The binder covers a largely helical surface on a transcriptional regulator from Thermodesulfobacteriota, possibly a single domain of that protein. The surface combines the target's N-terminal helix with a later leucine-rich stretch, and polar and acidic side chains sit among its hydrophobic ones. All structures and binding outcomes here are computed, not measured.

Target sequence: MSQRAVEHCIGRLITDDQFRRMAGVSLSRACLQAGIDLTPAEINLLSLLDLGSLAQVSLCLDPGLHRTARRVGQ

Starting binder, an 84-residue minibinder: SEREKKREEIADGIAGALLSYLEGMLSAKNEEEYKEAAKRMEGKKDYLLDEIKELPEETRERLRKALDELFDKLAEKVEERFRQ

Backbone model:
């Protein structure tokens, strides 16, 4: 089990809205397209995470707090 | 950008805490070890909130509530697996 890859995936689920939405359809496919190499056991582990709650965490970190100058067009 | 870098630093901390929680909870062999892992998670949550003191208090409170919900739902699913 690769702790680095798992931690990286969780970080992407928090910070990357598109990755998180794709993971809502298929975490395995989202990881494949992002080049995140997880085992089936690791994917099953991460499926325990509530993506709606992760989206709320992401909102607290991004909009209305510290908007970047490049939000438009990104 | 500096904001993007800060956001990622906070997200990395949260990700590390979640991974540590999952490992502790899934390795628990009995209810005592499960309770110990849950107590450690509460401490990690508090530590994360202390590290982000530079955020406005309103924002920190919203983040606290979001983290509470995230960890509560995760603990519920882990408990279901443990009791099976």
């Amino acid at each position: 089990m690769s702790q680095r890859a798992v931690e990286h995936c969780i970080g992407r689920l928090i910070t990357d809205d598109q990755f998180r939405r794709m993971a809502g359809v298929s975490l395995s496919r989202a990881c494949l397209q992002a080049g995140i190499d997880l085992t089936p056991a690791e994917i099953n582990l991460l499926s325990l995470l509530d993506l709606g709650s992760l989206a709320q965490v992401s909102l607290c970190l991004d909009p209305g707090l510290h908007r970047t100058a490049r939000r438009v067009g990104q | 950008s500096e904001r993007e870098k800060k956001r990622e630093e906070i997200a990395d901390g949260i990700a590390g805490a979640l991974l540590s929680y999952l490992e502790g909870m899934l390795s628990a062999k009995n209810e005592e070890e499960y309770k110990e892992a849950a107590k450690r998670m509460e401490g990690k949550k508090d530590y994360l909130l202390d590290e982000i003191k530079e955020l406005p208090e309103e924002t920190r409170e919203r983040l606290r509530k979001a983290l509470d919900e995230l960890f509560d739902k995760l603990a519920e699913k882990v408990e279901e697996r443990f009791r099976q």

Binder helix 1 lies along the target's N-terminal helix, with Ala11 against target Ile14, and Ala15 and Leu18 against target Ile10. Binder helix 3 follows the leucine-rich stretch from target Leu48 to Cys60. Each variant is built on and compared with the current lead, initially this starting design.

## Variant 1

Asp12Asn with Arg62Tyr is neutral in the calculation. Position 12 on helix 1 only grazes target Glu7, and position 62 on helix 3 only grazes target Cys60, before and after. Neither charge appears to matter much.

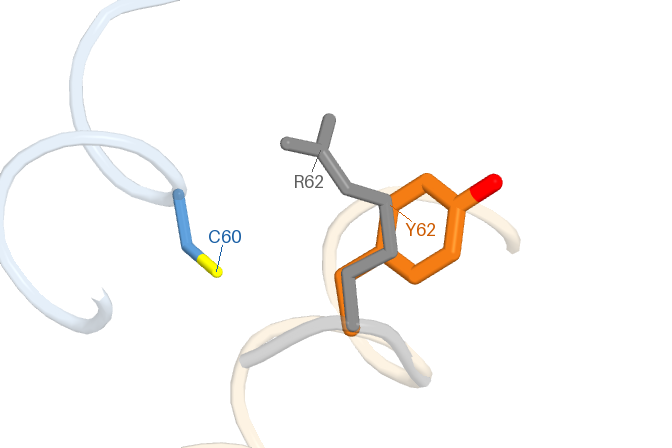
Arg62Tyr beside target Cys60, with the old side chain in gray, the new one in orange and the target in blue. Only one of the repeated predictions is pictured each time, with dashes for its possible hydrogen bonds; only those that persist from model to model count as bonds in the text.

## Variant 2

The calculation is indifferent to Glu4Gln with Leu19Met. Position 4 has no lasting contact, and methionine covers target Gln3, Val6 and Glu7 as leucine does. Binder Met25 picks up target Leu45, while binder Arg7 loses its hydrogen bond to the backbone of target Thr15.

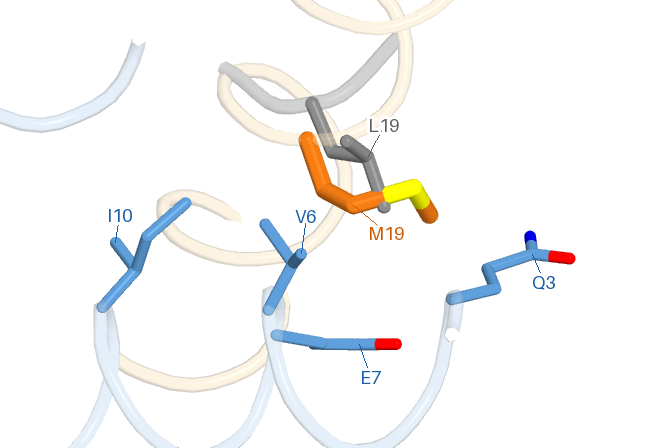
Leu19Met with target Gln3, Val6, Glu7 and Ile10.

## Variant 3

Glu69Gln makes no appreciable difference. Either side chain merely brushes target Ser53, suggesting that the charge at this edge of helix 3 contributes little.

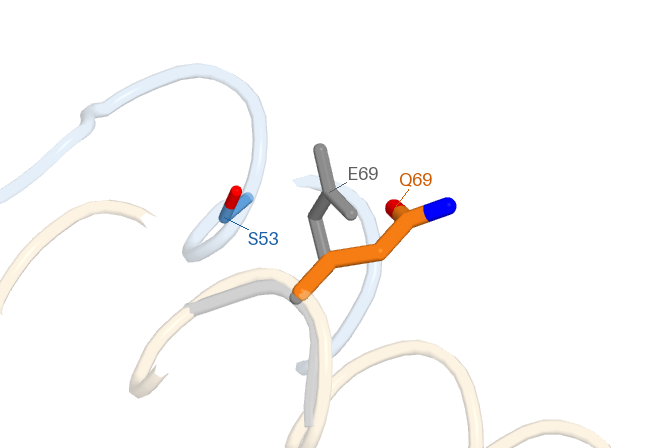
Glu69Gln next to target Ser53.

## Variant 4

Glu23Asp is neither favored nor disfavored. Glutamate on helix 1 rests against target Gln3 and hydrogen-bonds to it, whereas the shorter aspartate hardly reaches target Met1 and Gln3. That hydrogen bond seems dispensable.

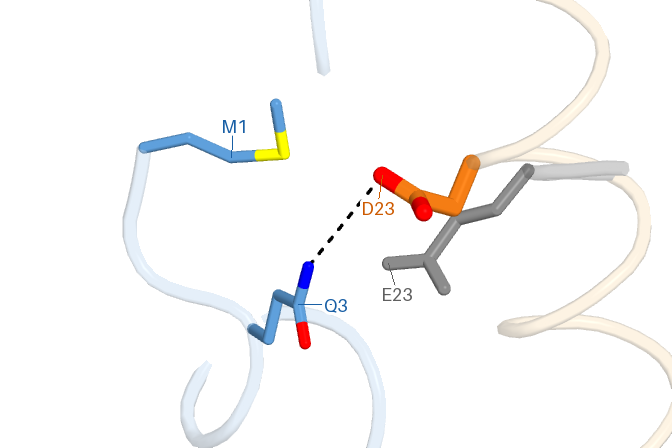
Glu23Asp near target Met1 and Gln3.

## Variant 5

Ala66Leu with Arg81Leu comes out level with the current lead. Leu66 keeps alanine's contacts with target Gln56 and Val57 and adds Cys60. Leu81 settles against target Leu48, which arginine only skims. The extra hydrophobic contact along helix 3 brings no evident benefit.

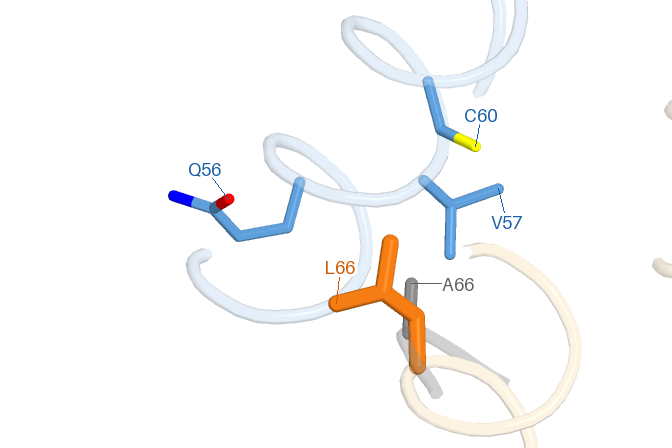
Ala66Leu with target Gln56, Val57 and Cys60.

## Variant 6

Glu23Ala and Leu74Ala together are neutral. The alanines give up the hydrogen bond to target Gln3 and most of the contact with target Leu48, respectively. Binder Ala15 now meets target Glu7 and binder Leu22 meets target Leu48, which may compensate.

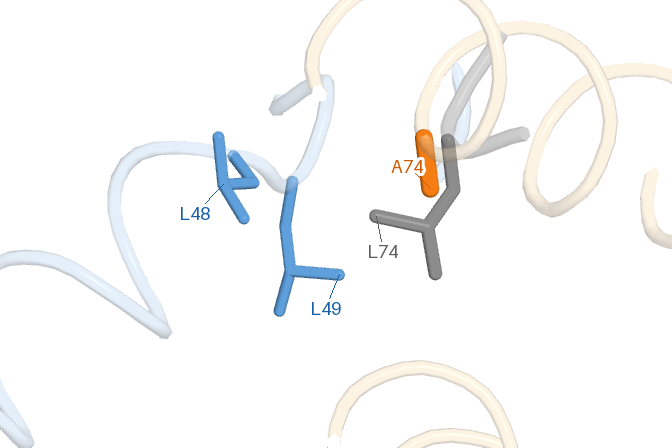
Leu74Ala beside target Leu48 and Leu49.

## Variant 7

The calculation shows no preference for Leu19Met with Ala66Ser. Methionine again matches leucine's contacts, and serine sits against target Gln56 and Val57 as alanine does. Both substitutions roughly conserve size, which probably explains the tolerance.

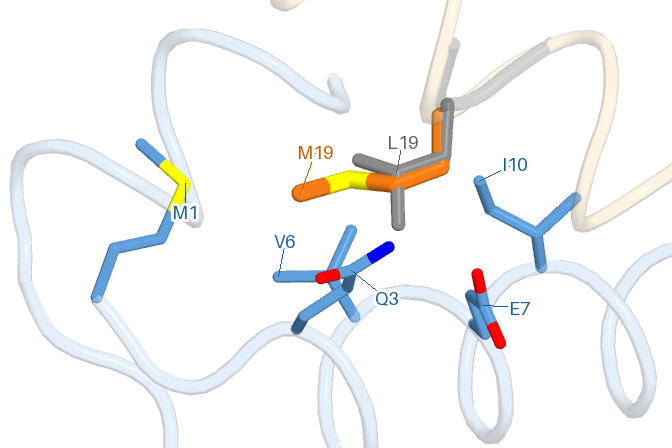
Leu19Met among target Met1, Gln3, Val6, Glu7 and Ile10.

## Variant 8

The combination of Leu67Ile, Leu70Ser and Lys77Met is strongly disfavored by the calculation. Position 67 stays at the fringe of target Val57, and position 77 still lies against target Leu48. The clearest change is at 70, where leucine nestles against target Ser53 and Leu54 but the small, polar serine scarcely reaches them. This lost packing is the likeliest cause, though it is not isolated, and binder Arg7 also loses contact with target Asp62.

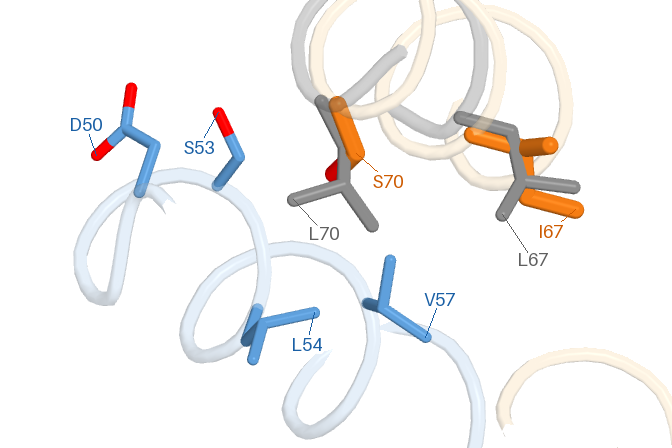
Leu70Ser and Leu67Ile with target Asp50, Ser53, Leu54 and Val57.

## Variant 9

The pairing of Gly16Arg and Leu19Arg is favored by the calculation and becomes the current lead. Arg16 lies against target Glu7, which glycine hardly touches. Arg19 retains leucine's contacts with target Gln3, Val6 and Glu7, extends to Met1, and forms a salt bridge with Glu7. Binder Ala15 also gains target Glu7, while binder Arg7 lets go of target Asp62.

Arginine plausibly suits this site because its long aliphatic stem can pack while its charged tip pairs with the acid. The share due to each substitution is unknown.

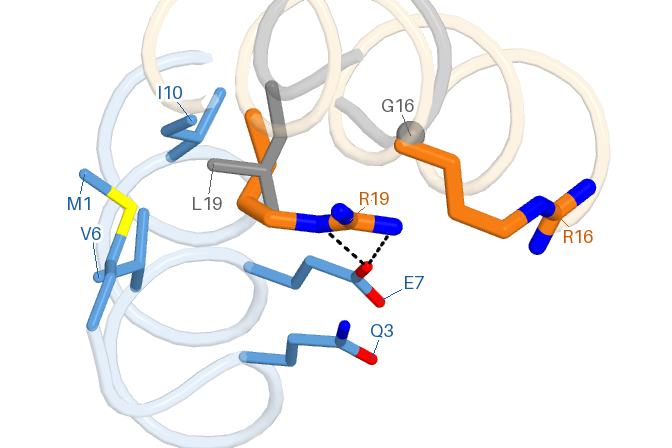
Leu19Arg and Gly16Arg with target Met1, Gln3, Val6, Glu7 and Ile10.

## Variant 10

Leu70Lys alone is heavily disfavored. The binder can no longer be placed reliably on the target, so the lysine's contacts are unknown. A reasonable inference is that a charge is poorly accommodated where leucine fits against target Ser53 and Leu54.

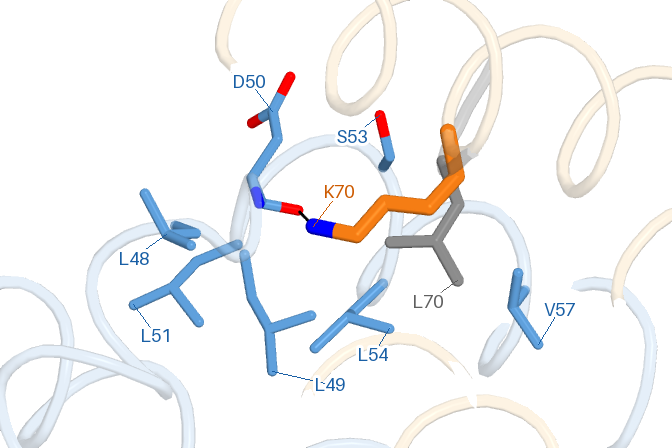
Leu70Lys with target residues including Asp50, Ser53, Leu54 and Val57.

## Variant 11

Glu69Val with Leu74Ile leaves the prediction essentially unchanged. Position 69 remains marginal to target Ser53, and Ile74 draws back from target Leu48 and Leu49, both of which leucine contacts in the current lead. Binder Leu22 gains both residues and binder Leu26 gains Leu48, so helix 1 may take up the slack.

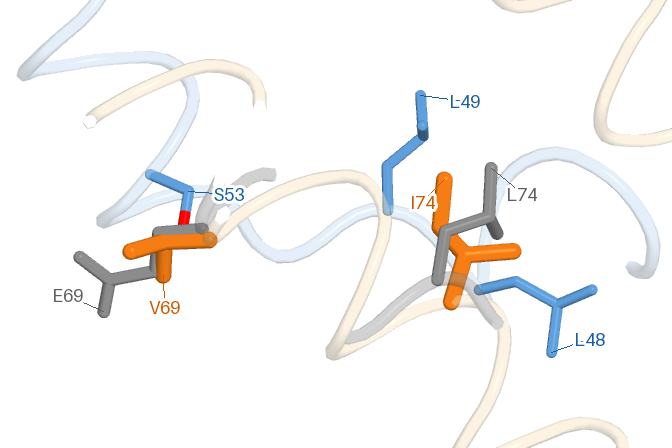
Leu74Ile and Glu69Val near target Leu48, Leu49 and Ser53.

## Variant 12

Leu22Ile, Leu70Phe and Lys77Arg are together disfavored by the calculation. Ile22 engages target Leu45 and Leu46 more closely than leucine. Arg77 adds a salt bridge to target Asp50 and hydrogen bonds to the backbone of target Leu48 and Leu49. Phe70 keeps target Leu54 but trades Ser53 for Leu49. The contacts are mostly gains and do not explain the result, although the bulky ring or the branched isoleucine may fit awkwardly.

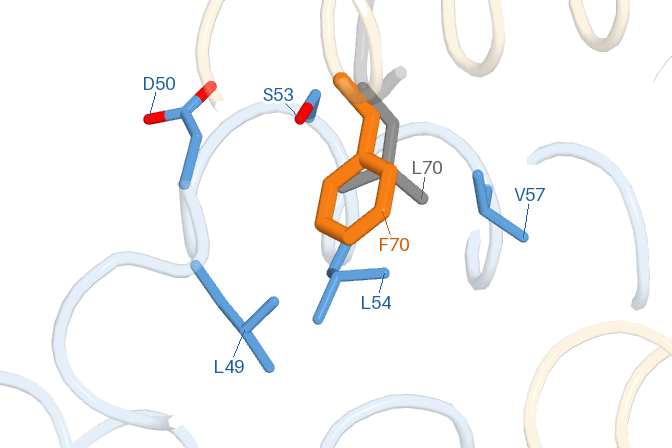
Leu70Phe among target Leu49, Asp50, Ser53, Leu54 and Val57.

## Variant 13

With Glu23Ser, Ile52His and Lys77Arg, the design is favored, and all three pass into the current lead. Position 23 is peripheral before and after, and loop position 52 makes no stable contact. Lys77 simply rests on target Leu48, whereas arginine also hydrogen-bonds to that residue's backbone and forms a salt bridge with target Asp50. Binder Leu63 loses target Val57.

Arginine's guanidinium group, able to serve several partners at once, is the most plausible source of the gain, though it is not tested alone. If so, the other substitutions in variant 12 mask its benefit.

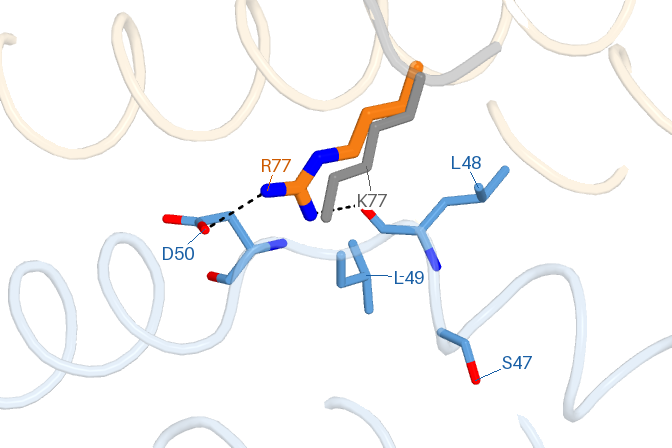
Lys77Arg with target Ser47, Leu48, Leu49 and Asp50.

## Variant 14

Leu70Phe with Leu74Val is disfavored. Phe70 keeps target Ser53 and Leu54 and adds Leu49, while the shorter Val74 holds target Leu49 but loses Leu48. New contacts from binder Leu67, Arg77 and Arg81 do not rescue it. Phenylalanine is shared with variant 12, suggesting that shape matters at 70 as well as hydrophobicity, but valine may contribute.

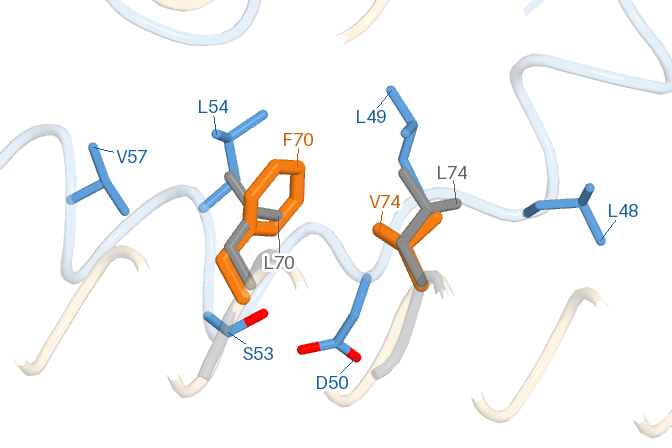
Leu70Phe and Leu74Val with target residues including Leu48, Leu49, Ser53 and Leu54.

## Variant 15

Ala11Phe, Ile14Val and Lys73Asn give a variant that the calculation disfavors. Binder Val14 still meets target Ile14. Phe11 spreads beyond that residue to target Thr15, Val57, Ser58 and Leu61, while binder Arg7 loses its hold on target Thr15 and binder Ala15 loses target Glu7. The ring may be nudging helix 1 out of place. Asn73 also exchanges the salt bridge with target Asp50 for hydrogen bonds to Asp50 and Ser53, another possible cost.

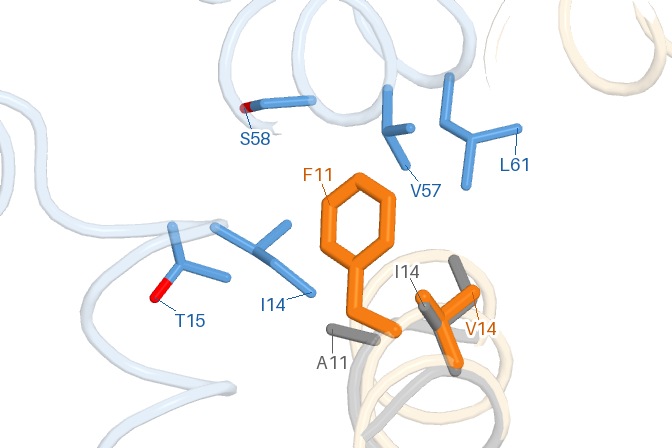
Ala11Phe and Ile14Val with target Ile14, Thr15, Val57, Ser58 and Leu61.

## Variant 16

The set Leu26Phe, Ala66Glu and Leu74Glu is disfavored. Phe26 keeps target Leu45 but loses Met1, and Glu66 keeps target Gln56 but shifts from Val57 to Cys60. Glu74 retains target Leu49 and hydrogen-bonds to the backbone of Asp50, but leaves Leu48. Since positions 66 and 74 accept several uncharged replacements, placing carboxylates near hydrophobic side chains and an acidic one is a plausible penalty, though no substitution is isolated.

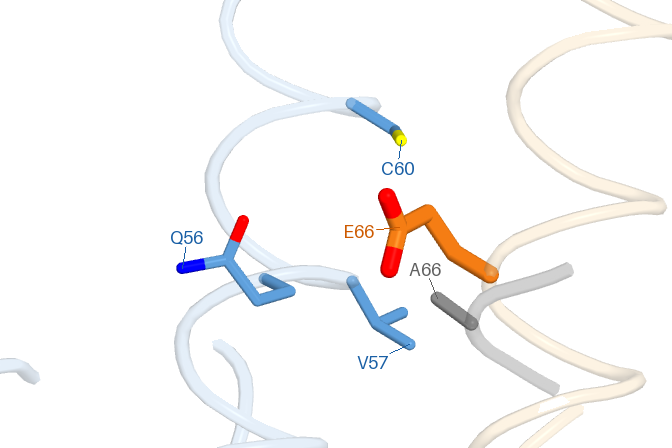
Ala66Glu beside target Gln56, Val57 and Cys60.

## Variant 17

Arg3Met with Leu22Ile is disfavored by the calculation. Position 3, near the start of helix 1, moves from target Leu65 to His66, and Ile22 again presses on target Leu45 and Leu46, which leucine only skims. These contacts offer no clear explanation. Ile22 also appears in variant 12, making it suspect, but losing the arginine could matter too.

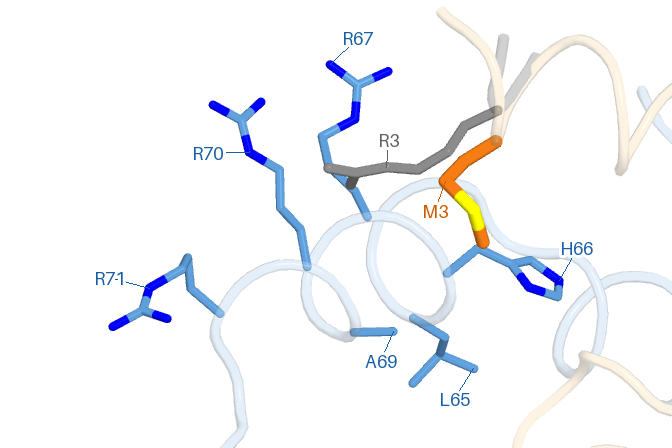
Arg3Met with target Leu65, His66, Arg67 and nearby residues.

## Variant 18

Taken together, Ala11Val, Arg16Thr and Leu67Ala are disfavored. Val11 adds target Thr15 to its contact with Ile14, and binder Arg7 loses its hydrogen bond there, as it does with Phe11. Crowding is possible, although variant 2 loses the same bond without penalty. Thr16 also largely withdraws from target Glu7 and removes a complementary charge. Position 67 stays marginal to target Val57.

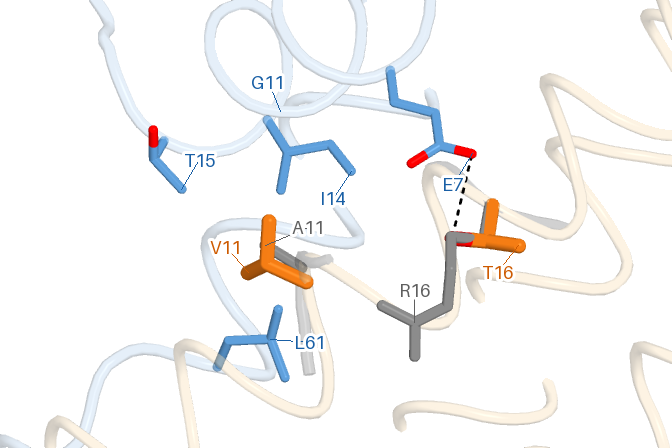
Ala11Val and Arg16Thr with target Glu7, Gly11, Ile14, Thr15 and Leu61.

## Variant 19

Met25Ile is favored by the calculation and joins the current lead. Neither side chain at this helix 1 position contacts the target consistently, so direct contacts do not explain the gain. Binder Arg81 now rests on target Leu48, which may reflect an indirect adjustment of the binder's helices.

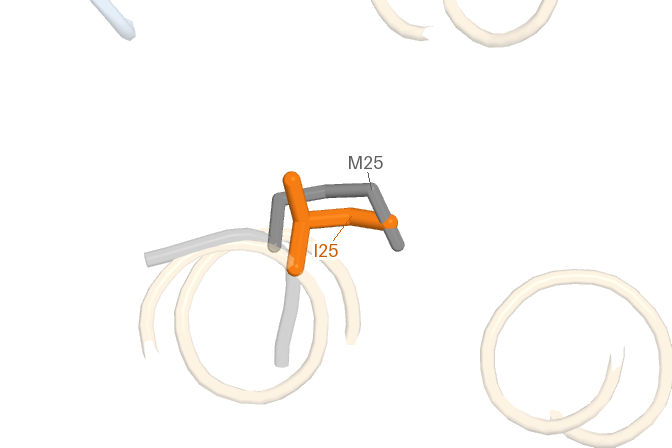
Met25Ile, with no target residue near enough to be drawn.

## The resulting design

Variant 19 is the best design overall and is strongly favored over the start, with a confidently predicted interface. It carries Gly16Arg, Leu19Arg, Glu23Ser, Met25Ile, Ile52His and Lys77Arg.

Final sequence: SEREKKREEIADGIARALRSYLSGILSAKNEEEYKEAAKRMEGKKDYLLDEHKELPEETRERLRKALDELFDKLAERVEERFRQ

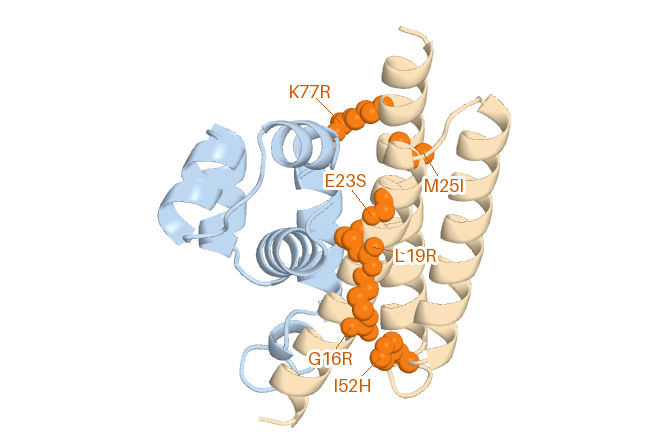
The whole final complex, with the target in pale blue, the binder in pale orange and side chains that differ from the start as orange spheres.

The predictions favor a closely fitted hydrophobic center. The firmest case is binder Leu70 against target Ser53 and Leu54: lysine alone is strongly disfavored, and every variant with serine or phenylalanine there also falls behind. On helix 1, Ala11 and Ile14 cover target Ile14, and position 11 appears best kept small. Binder Ala15 and Leu18 cover target Ile10, and binder Arg7 hydrogen-bonds to the backbone of target Thr15, though these three are never varied.

Around that center, the predictions favor long, positively charged side chains facing the target's acids: Arg16 and Arg19 at target Glu7, and Lys73 and Arg77 at target Asp50. They also prefer isoleucine to methionine at binder position 25, away from direct contact. Binder positions 23, 62 and 69 are permissive, and 66 and 74 tolerate several uncharged residues. On evidence from combined substitutions, acids at 66 and 74 and isoleucine at 22 are best avoided, as is extra bulk at 11 or 70, even when it adds contacts.